The target is a fimbria/pilus periplasmic chaperone from Enterobacterales.

Target sequence: MKKTSIYTFFVLTLLNSEYSSAAIALDRTRAIYEEGTKAISLKISNESNQLPYLAQAWIEDENFNKVTKPLLITPPIQRIEPGSKSMIRISSLPEVKDLPQDRETLFYFNLREIPPRSDKPNIMQIALQTRIKLFYRPSSIMTDSGKPWQNKLILTKEKNGYTVENPTGYYITIPDIQSYN

Starting minibinder sequence: ELEEIYKLNPKIYKKAEKQITAQTGMTIEELAKEYEGFAEQIIELIEFLDENDDEDYDYKVKVKVNKKGKEEEEE

A model of the two together, with the target as the first chain:
Amino acid sequence: MKKTSIYTFFVLTLLNSEYSSAAIALDRTRAIYEEGTKAISLKISNESNQLPYLAQAWIEDENFNKVTKPLLITPPIQRIEPGSKSMIRISSLPEVKDLPQDRETLFYFNLREIPPRSDKPNIMQIALQTRIKLFYRPSSIMTDSGKPWQNKLILTKEKNGYTVENPTGYYITIPDIQSYN
Amino acid sequence: ELEEIYKLNPKIYKKAEKQITAQTGMTIEELAKEYEGFAEQIIELIEFLDENDDEDYDYKVKVKVNKKGKEEEEE
């Protein structure tokens, strides 16, 4: 069975649907909180063009117990209008100093969508809860690449083109960027 | 339909159905026959999960029944 056939059927079925599932999308499949960072922001979006959804977020420890320290979620619940985007912030509390400083500590970030109430009789609503790994990384174990290195590429103009440099010593030449003067 | 969406990703379909059956006591096919729009929600859900099929991406499917024409209050 081809994906194209499935997507075509799916699109036609949903053009005027009042029913939606898996509406709140998260921008990543793991999160890293580095010590010293004031906060990290996780982007979320309501993929429904028709219905507002509530987005509920919380953190669990490695044993799947809900915790409110040493990392804090803001806001714990929010309404996201159809087709809109928002953010969830994770910040640290002083208790992060009580975590091991020689290794990462594993937490889980959870995001649960809550669909709006329906006035229709005899319906069943589906909602998705997402769980991703959330690592607290102490500064003592950070590498030189503790920040996304892709955003640190350096573009250098040369006589006959450009050179893209990665600060880790890699040369990358941008294709089709040449001077013909 | 449901047969086509099952073939798209049988692993995800079975995982979602197991969670739904544990909550409702009914299979996806049974629920699709009883509840208007349920099949469409499943199709959308499986398409979404297939697009986000990542080893680090974990999920739980939650279901809520509204049989009175008004939303039931969750506990």

The structures and binding effects described here may be plausible, but all are computed rather than measured.

The first variant, Glu44Gln in the binder's fourth helix, is predicted to be neutral. Glu44 rests against target Ser20 and hydrogen-bonds to it, whereas the glutamine bonds to the backbone of target Tyr19 and Ser21. Nearby, binder Glu36 gains a hydrogen bond to Tyr19. One polar attachment to this target loop seems about as good as the other, and the starting design remains the baseline.

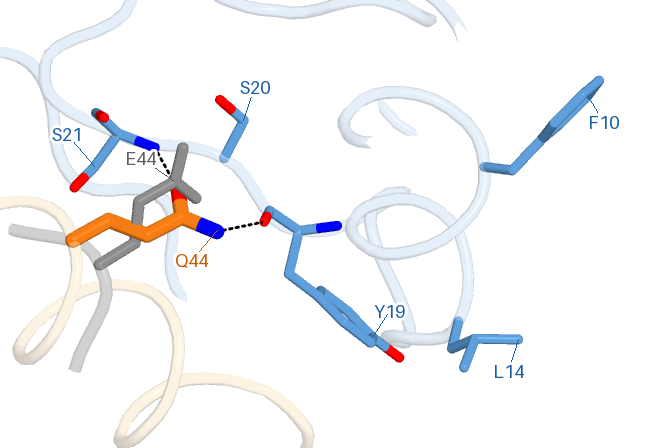
Glu44Gln, with the old side chain in gray, the new one in orange, and target residues including Tyr19, Ser20 and Ser21 in blue. Each close-up shows one of several predicted models, with close polar atoms joined by dashes; the text goes by what most predictions agree on, which may be fewer bonds.

Glu1Arg, at the binder's N-terminus, leaves computed binding about the same. Neither residue makes a lasting contact with the target, which probably explains why reversing the charge matters so little. Elsewhere, binder Asp58 trades its salt bridge with target Arg131 for simple packing. The change is not kept.

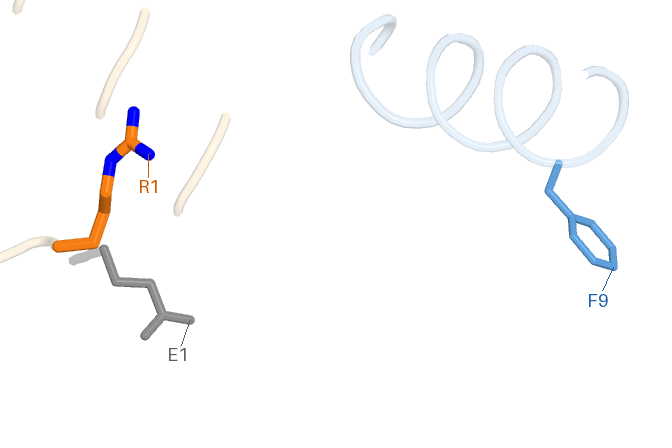
Glu1Arg, shown with target Phe9.

Lys60Ser, in the binder's strand, is also predicted to be neutral. Serine preserves the backbone hydrogen bond to target Gln129 and removes a positive charge from beside target Arg131. Separating like charges can help, but this repulsion appears to cost little, so the baseline keeps Lys60.

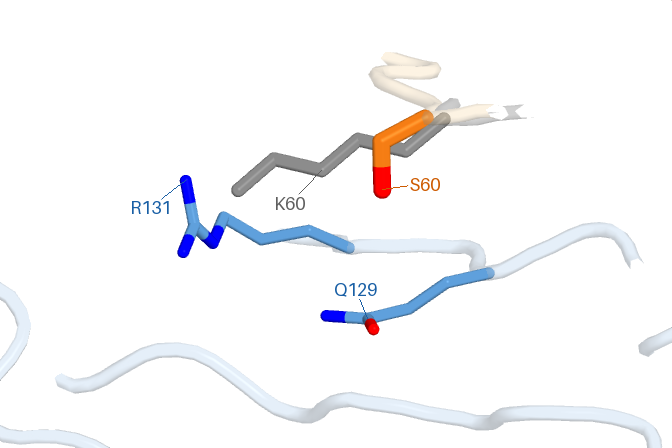
Lys60Ser, shown with target Gln129 and Arg131.

Glu36Tyr, in the binder loop before the fourth helix, is expected neither to help nor to hurt. The glutamate only grazes target Tyr19 and Asn122, while the tyrosine lies against Tyr19 and forms a backbone hydrogen bond with Asn122. These added contacts bring no clear computed gain, and the baseline stands.

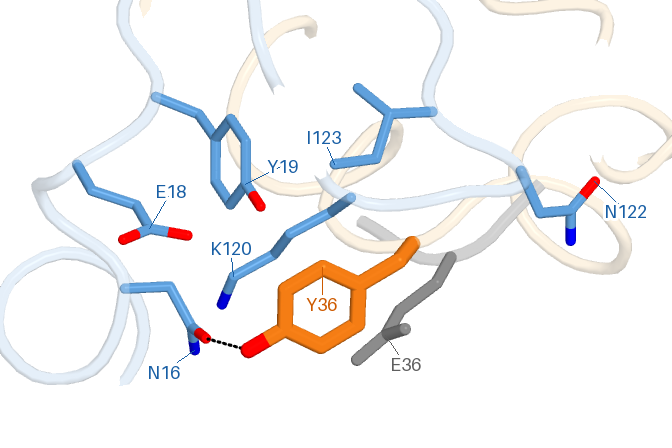
Glu36Tyr, with target residues including Tyr19 and Asn122.

With Lys62His in the binder's strand, computed binding goes up. Both residues contact target Ala127 and pair with its backbone, but histidine also sits against target Arg112 and hydrogen-bonds to target Gln129. A compact, mostly uncharged ring is plausibly a better neighbor for arginine than a positive lysine is. This variant becomes the baseline.

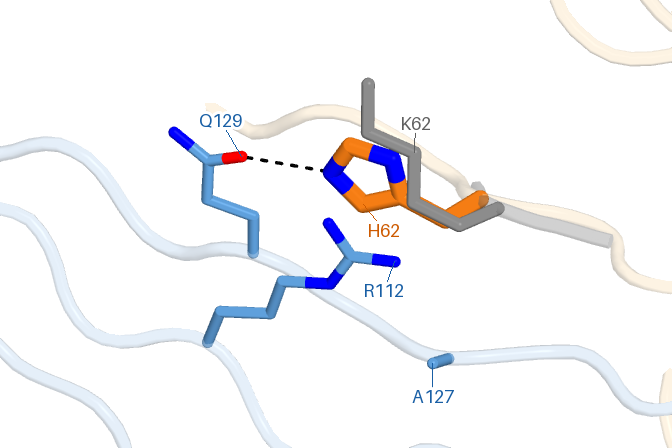
Lys62His, shown with target Arg112, Ala127 and Gln129.

The next variant combines Leu31Ala, in the binder's third helix, with Glu44Gln, and is predicted to strengthen binding. The smaller alanine still touches target Met124. Gln44 now retains the glutamate's packing and hydrogen bond with target Ser20 while also bonding to the backbone of target Tyr19 and Ser21. Glu44Gln alone is computed to be neutral in the starting design, but the background differs here and Leu31Ala is not tried alone, so neither change can take the credit. Both join His62 in the baseline.

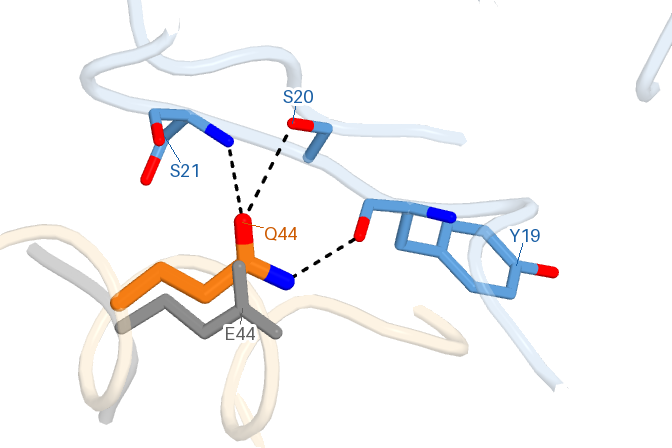
Glu44Gln, shown with target Tyr19, Ser20 and Ser21.

His62Tyr is strongly disfavored by the calculation. Tyrosine reproduces the histidine's contacts with target Arg112, Ala127 and Gln129 and even adds packing against Gln129, so the local contacts do not explain the drop. Farther away, binder Glu36, Gln41 and Gln44 lose interactions with the target loop from Tyr19 to Ser21. The larger ring may alter how the binder sits as a whole. His62 stays.

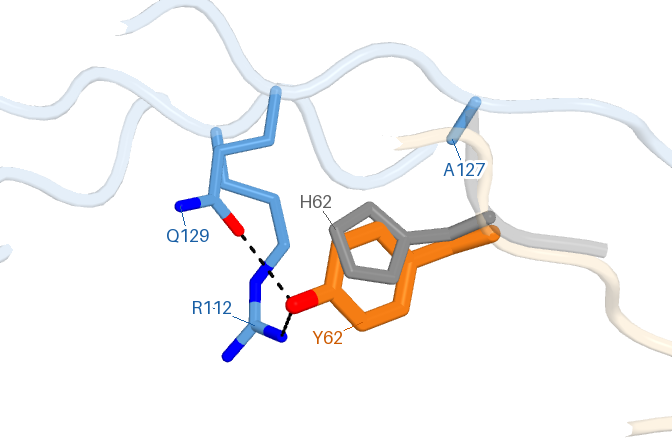
His62Tyr, shown with target Arg112, Ala127 and Gln129.

Leu45His, in the binder's fourth helix, is predicted to be deleterious. Leucine lies against target Leu128, whereas histidine touches target Ile126 and hydrogen-bonds to target Glu113. Binder Glu36 and Gln41 also lose their hold on target Tyr19. The new polar bond apparently cannot repay these losses, suggesting that an aliphatic side chain suits this hydrophobic spot better. The baseline retains Leu45.

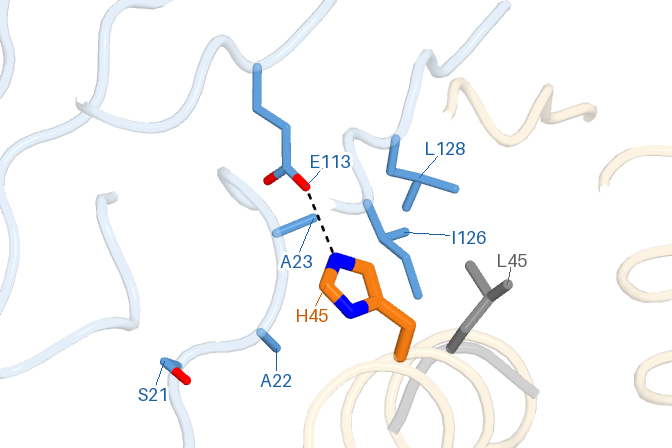
Leu45His, with target residues including Glu113, Ile126 and Leu128.

When Gly37Glu in the binder's loop is paired with Leu49Thr in its fourth helix, computed binding goes down sharply. Gly37 only brushes target Tyr19, while the glutamate forms a salt bridge with target Lys120. Thr49, however, gives up the leucine's contact with target Leu128, and binder Glu36 and Gln41 lose contact with Tyr19. Lost hydrophobic packing, a disturbed loop or both could be responsible. Neither change is carried forward.

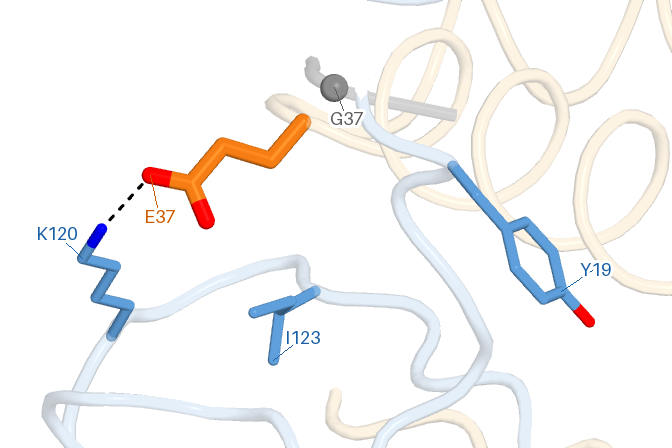
Gly37Glu, shown with target Tyr19, Lys120 and Ile123.

Val63Phe, in the binder's strand, is predicted to weaken binding greatly. Valine touches target Met124, and phenylalanine reaches target Ile126 as well. At the same time, binder Ala31 comes away from Met124, and binder Glu36 loses its packing and hydrogen bond with target Tyr19. The surface is hydrophobic, but the ring may be too bulky to fit without displacing other parts of the binder. The baseline keeps Val63.

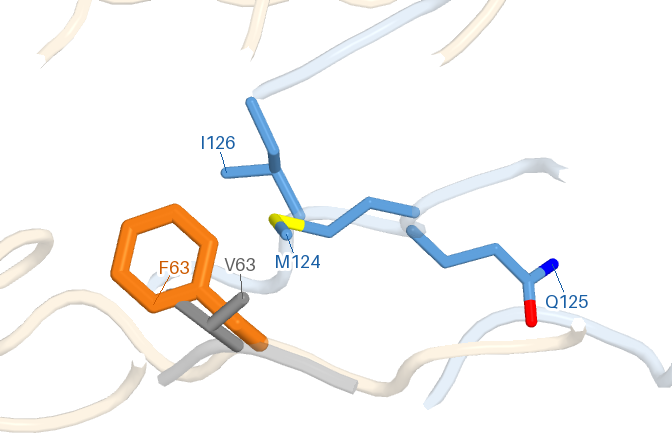
Val63Phe, shown with target Met124, Gln125 and Ile126.

Gly37Ile is expected to hurt a great deal. Where glycine lightly touches target Tyr19, the isoleucine finds no stable partner on the target, and the binder shifts position. Binder Ile20 meets target Met124 as binder Thr24 leaves it, and binder Glu36 again parts from Tyr19. Glycine allows backbone shapes that other residues resist, and a need for such a shape in this loop would fit both variants that replace it. Gly37 remains in the baseline.

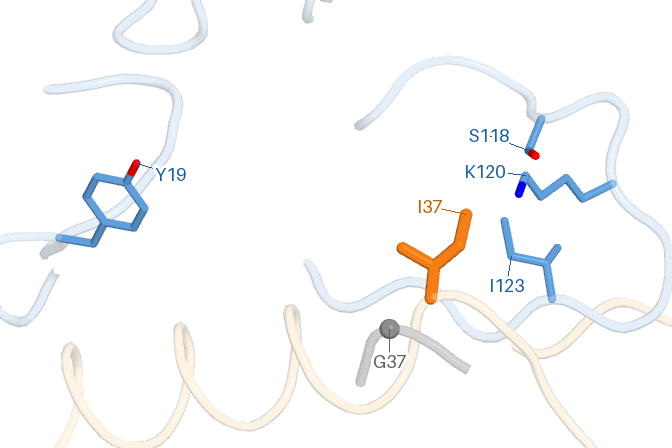
Gly37Ile, with target residues including Tyr19, Lys120 and Ile123.

With His62Glu, computed binding goes down. Glutamate keeps the backbone pairing with target Ala127 and forms a salt bridge with target Arg112, but it gives up the histidine's packing against both residues and its hydrogen bond to target Gln129. Binder Lys60 also stops resting on Gln129. Complementary charge seems to be worth less here than a close fit with a hydrogen bond, and the histidine is retained.

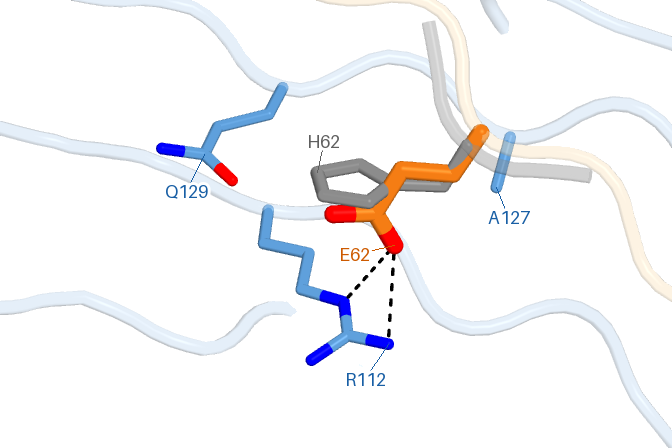
His62Glu, shown with target Arg112, Ala127 and Gln129.

Val65Phe, farther along the binder's strand, is disfavored by the calculation. Both side chains lie against target Met124, so the larger one gains no new partner, while binder Glu36 loses its contacts with target Tyr19. As at position 63, extra bulk beside the methionine may disturb the fit elsewhere. Val65 stays.

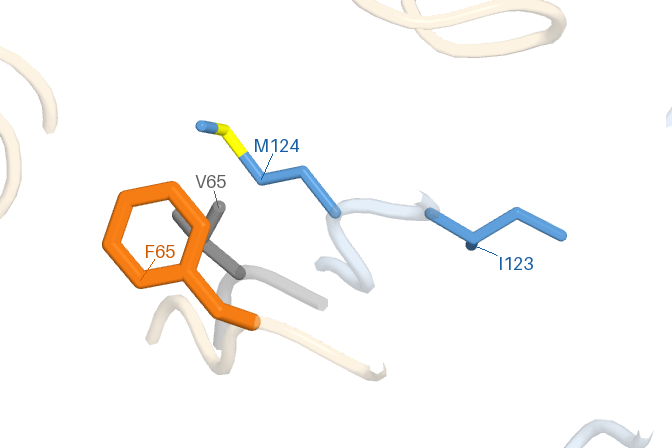
Val65Phe, shown with target Ile123 and Met124.

Ile42Tyr, in the binder's fourth helix, is predicted to be beneficial. Isoleucine sits against target Ile126, whereas tyrosine only skims that residue and target Ser21. Packing is also lost between binder Leu49 and target Leu128, and between binder His62 and target Ala127. The interface contacts therefore do not account for the gain. The change is carried into the baseline.

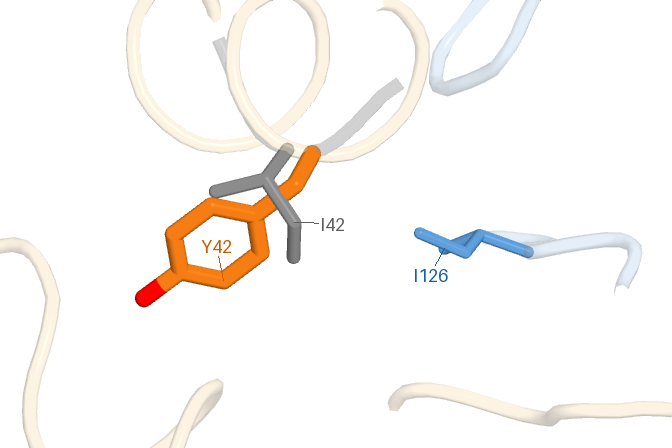
Ile42Tyr, shown with target Ile126.

Lys60Tyr leaves computed binding essentially unchanged. Like lysine, tyrosine lies against target Gln129 and pairs with its backbone. The positive charge near target Arg131 disappears, as does a hydrogen bond from the backbone of binder Lys68 to target Asn122. Together with Lys60Ser, this suggests that the position contributes mainly through its backbone. The change is not kept.

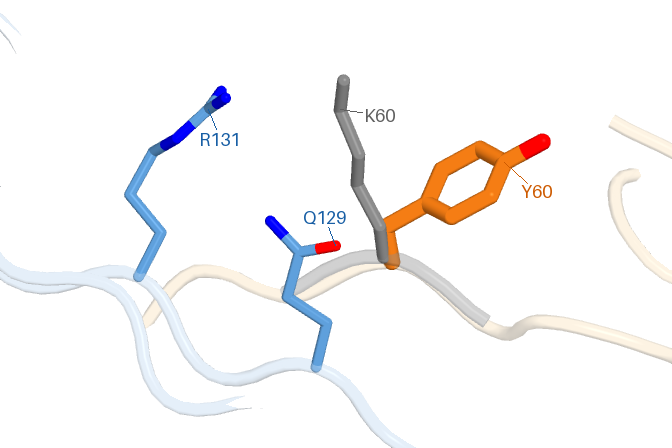
Lys60Tyr, shown with target Gln129 and Arg131.

The best design carries Leu31Ala, Ile42Tyr, Glu44Gln and Lys62His. It is predicted to bind far better than the starting design, and its interface is modelled with confidence.

Final minibinder sequence: ELEEIYKLNPKIYKKAEKQITAQTGMTIEEAAKEYEGFAEQYIQLIEFLDENDDEDYDYKVHVKVNKKGKEEEEE

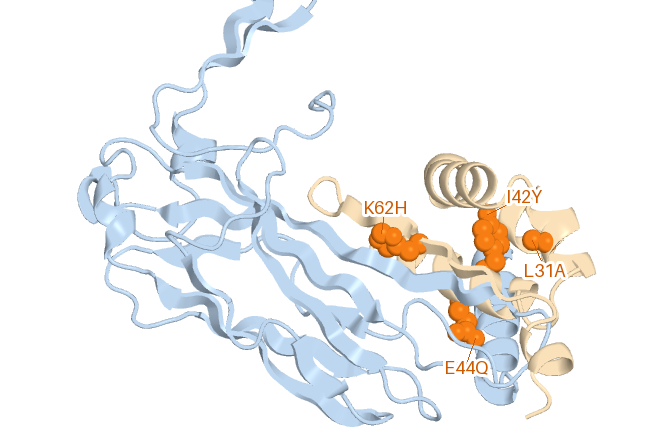
The final complex, with the target in pale blue, the binder in pale orange, and the side chains introduced by Leu31Ala, Ile42Tyr, Glu44Gln and Lys62His as orange spheres.

The predictions favor a binder that lays a strand alongside target Ile123 to Arg131, pairing through the backbones of binder positions 58, 60, 62, 64 and 66. Position 60 accepts lysine, serine or tyrosine about equally. Position 62 is selective: the compact, hydrogen-bonding histidine suits target Arg112 and Gln129 better than lysine, glutamate or the larger tyrosine.

The favored design also covers the hydrophobic side chains of that target strand. Binder Thr24, Ala31, Tyr35, Phe38, Val63 and Val65 surround target Met124, Phe38 also meets target Ile126, and binder Leu45, Phe48 and Tyr59 cover target Leu128. The calculation prefers small nonpolar side chains at 63 and 65, leucine over histidine at 45, and tyrosine over isoleucine at 42, the last for no reason evident in the contacts. Polar residues complete the interface, with binder Gln41 and Gln44 holding the target loop from Tyr19 to Ser21, and binder Asp54 and Asp56 engaging target Thr29 and Arg30.

The predictions argue against replacing binder Gly37, crowding target Met124 with phenylalanine at 63 or 65, and trading existing packing for a lone salt bridge or hydrogen bond. Most disfavored variants also loosen the binder's contact with target Tyr19, even when the changed residue lies elsewhere, so a new local contact is best judged alongside what the rest of the interface loses.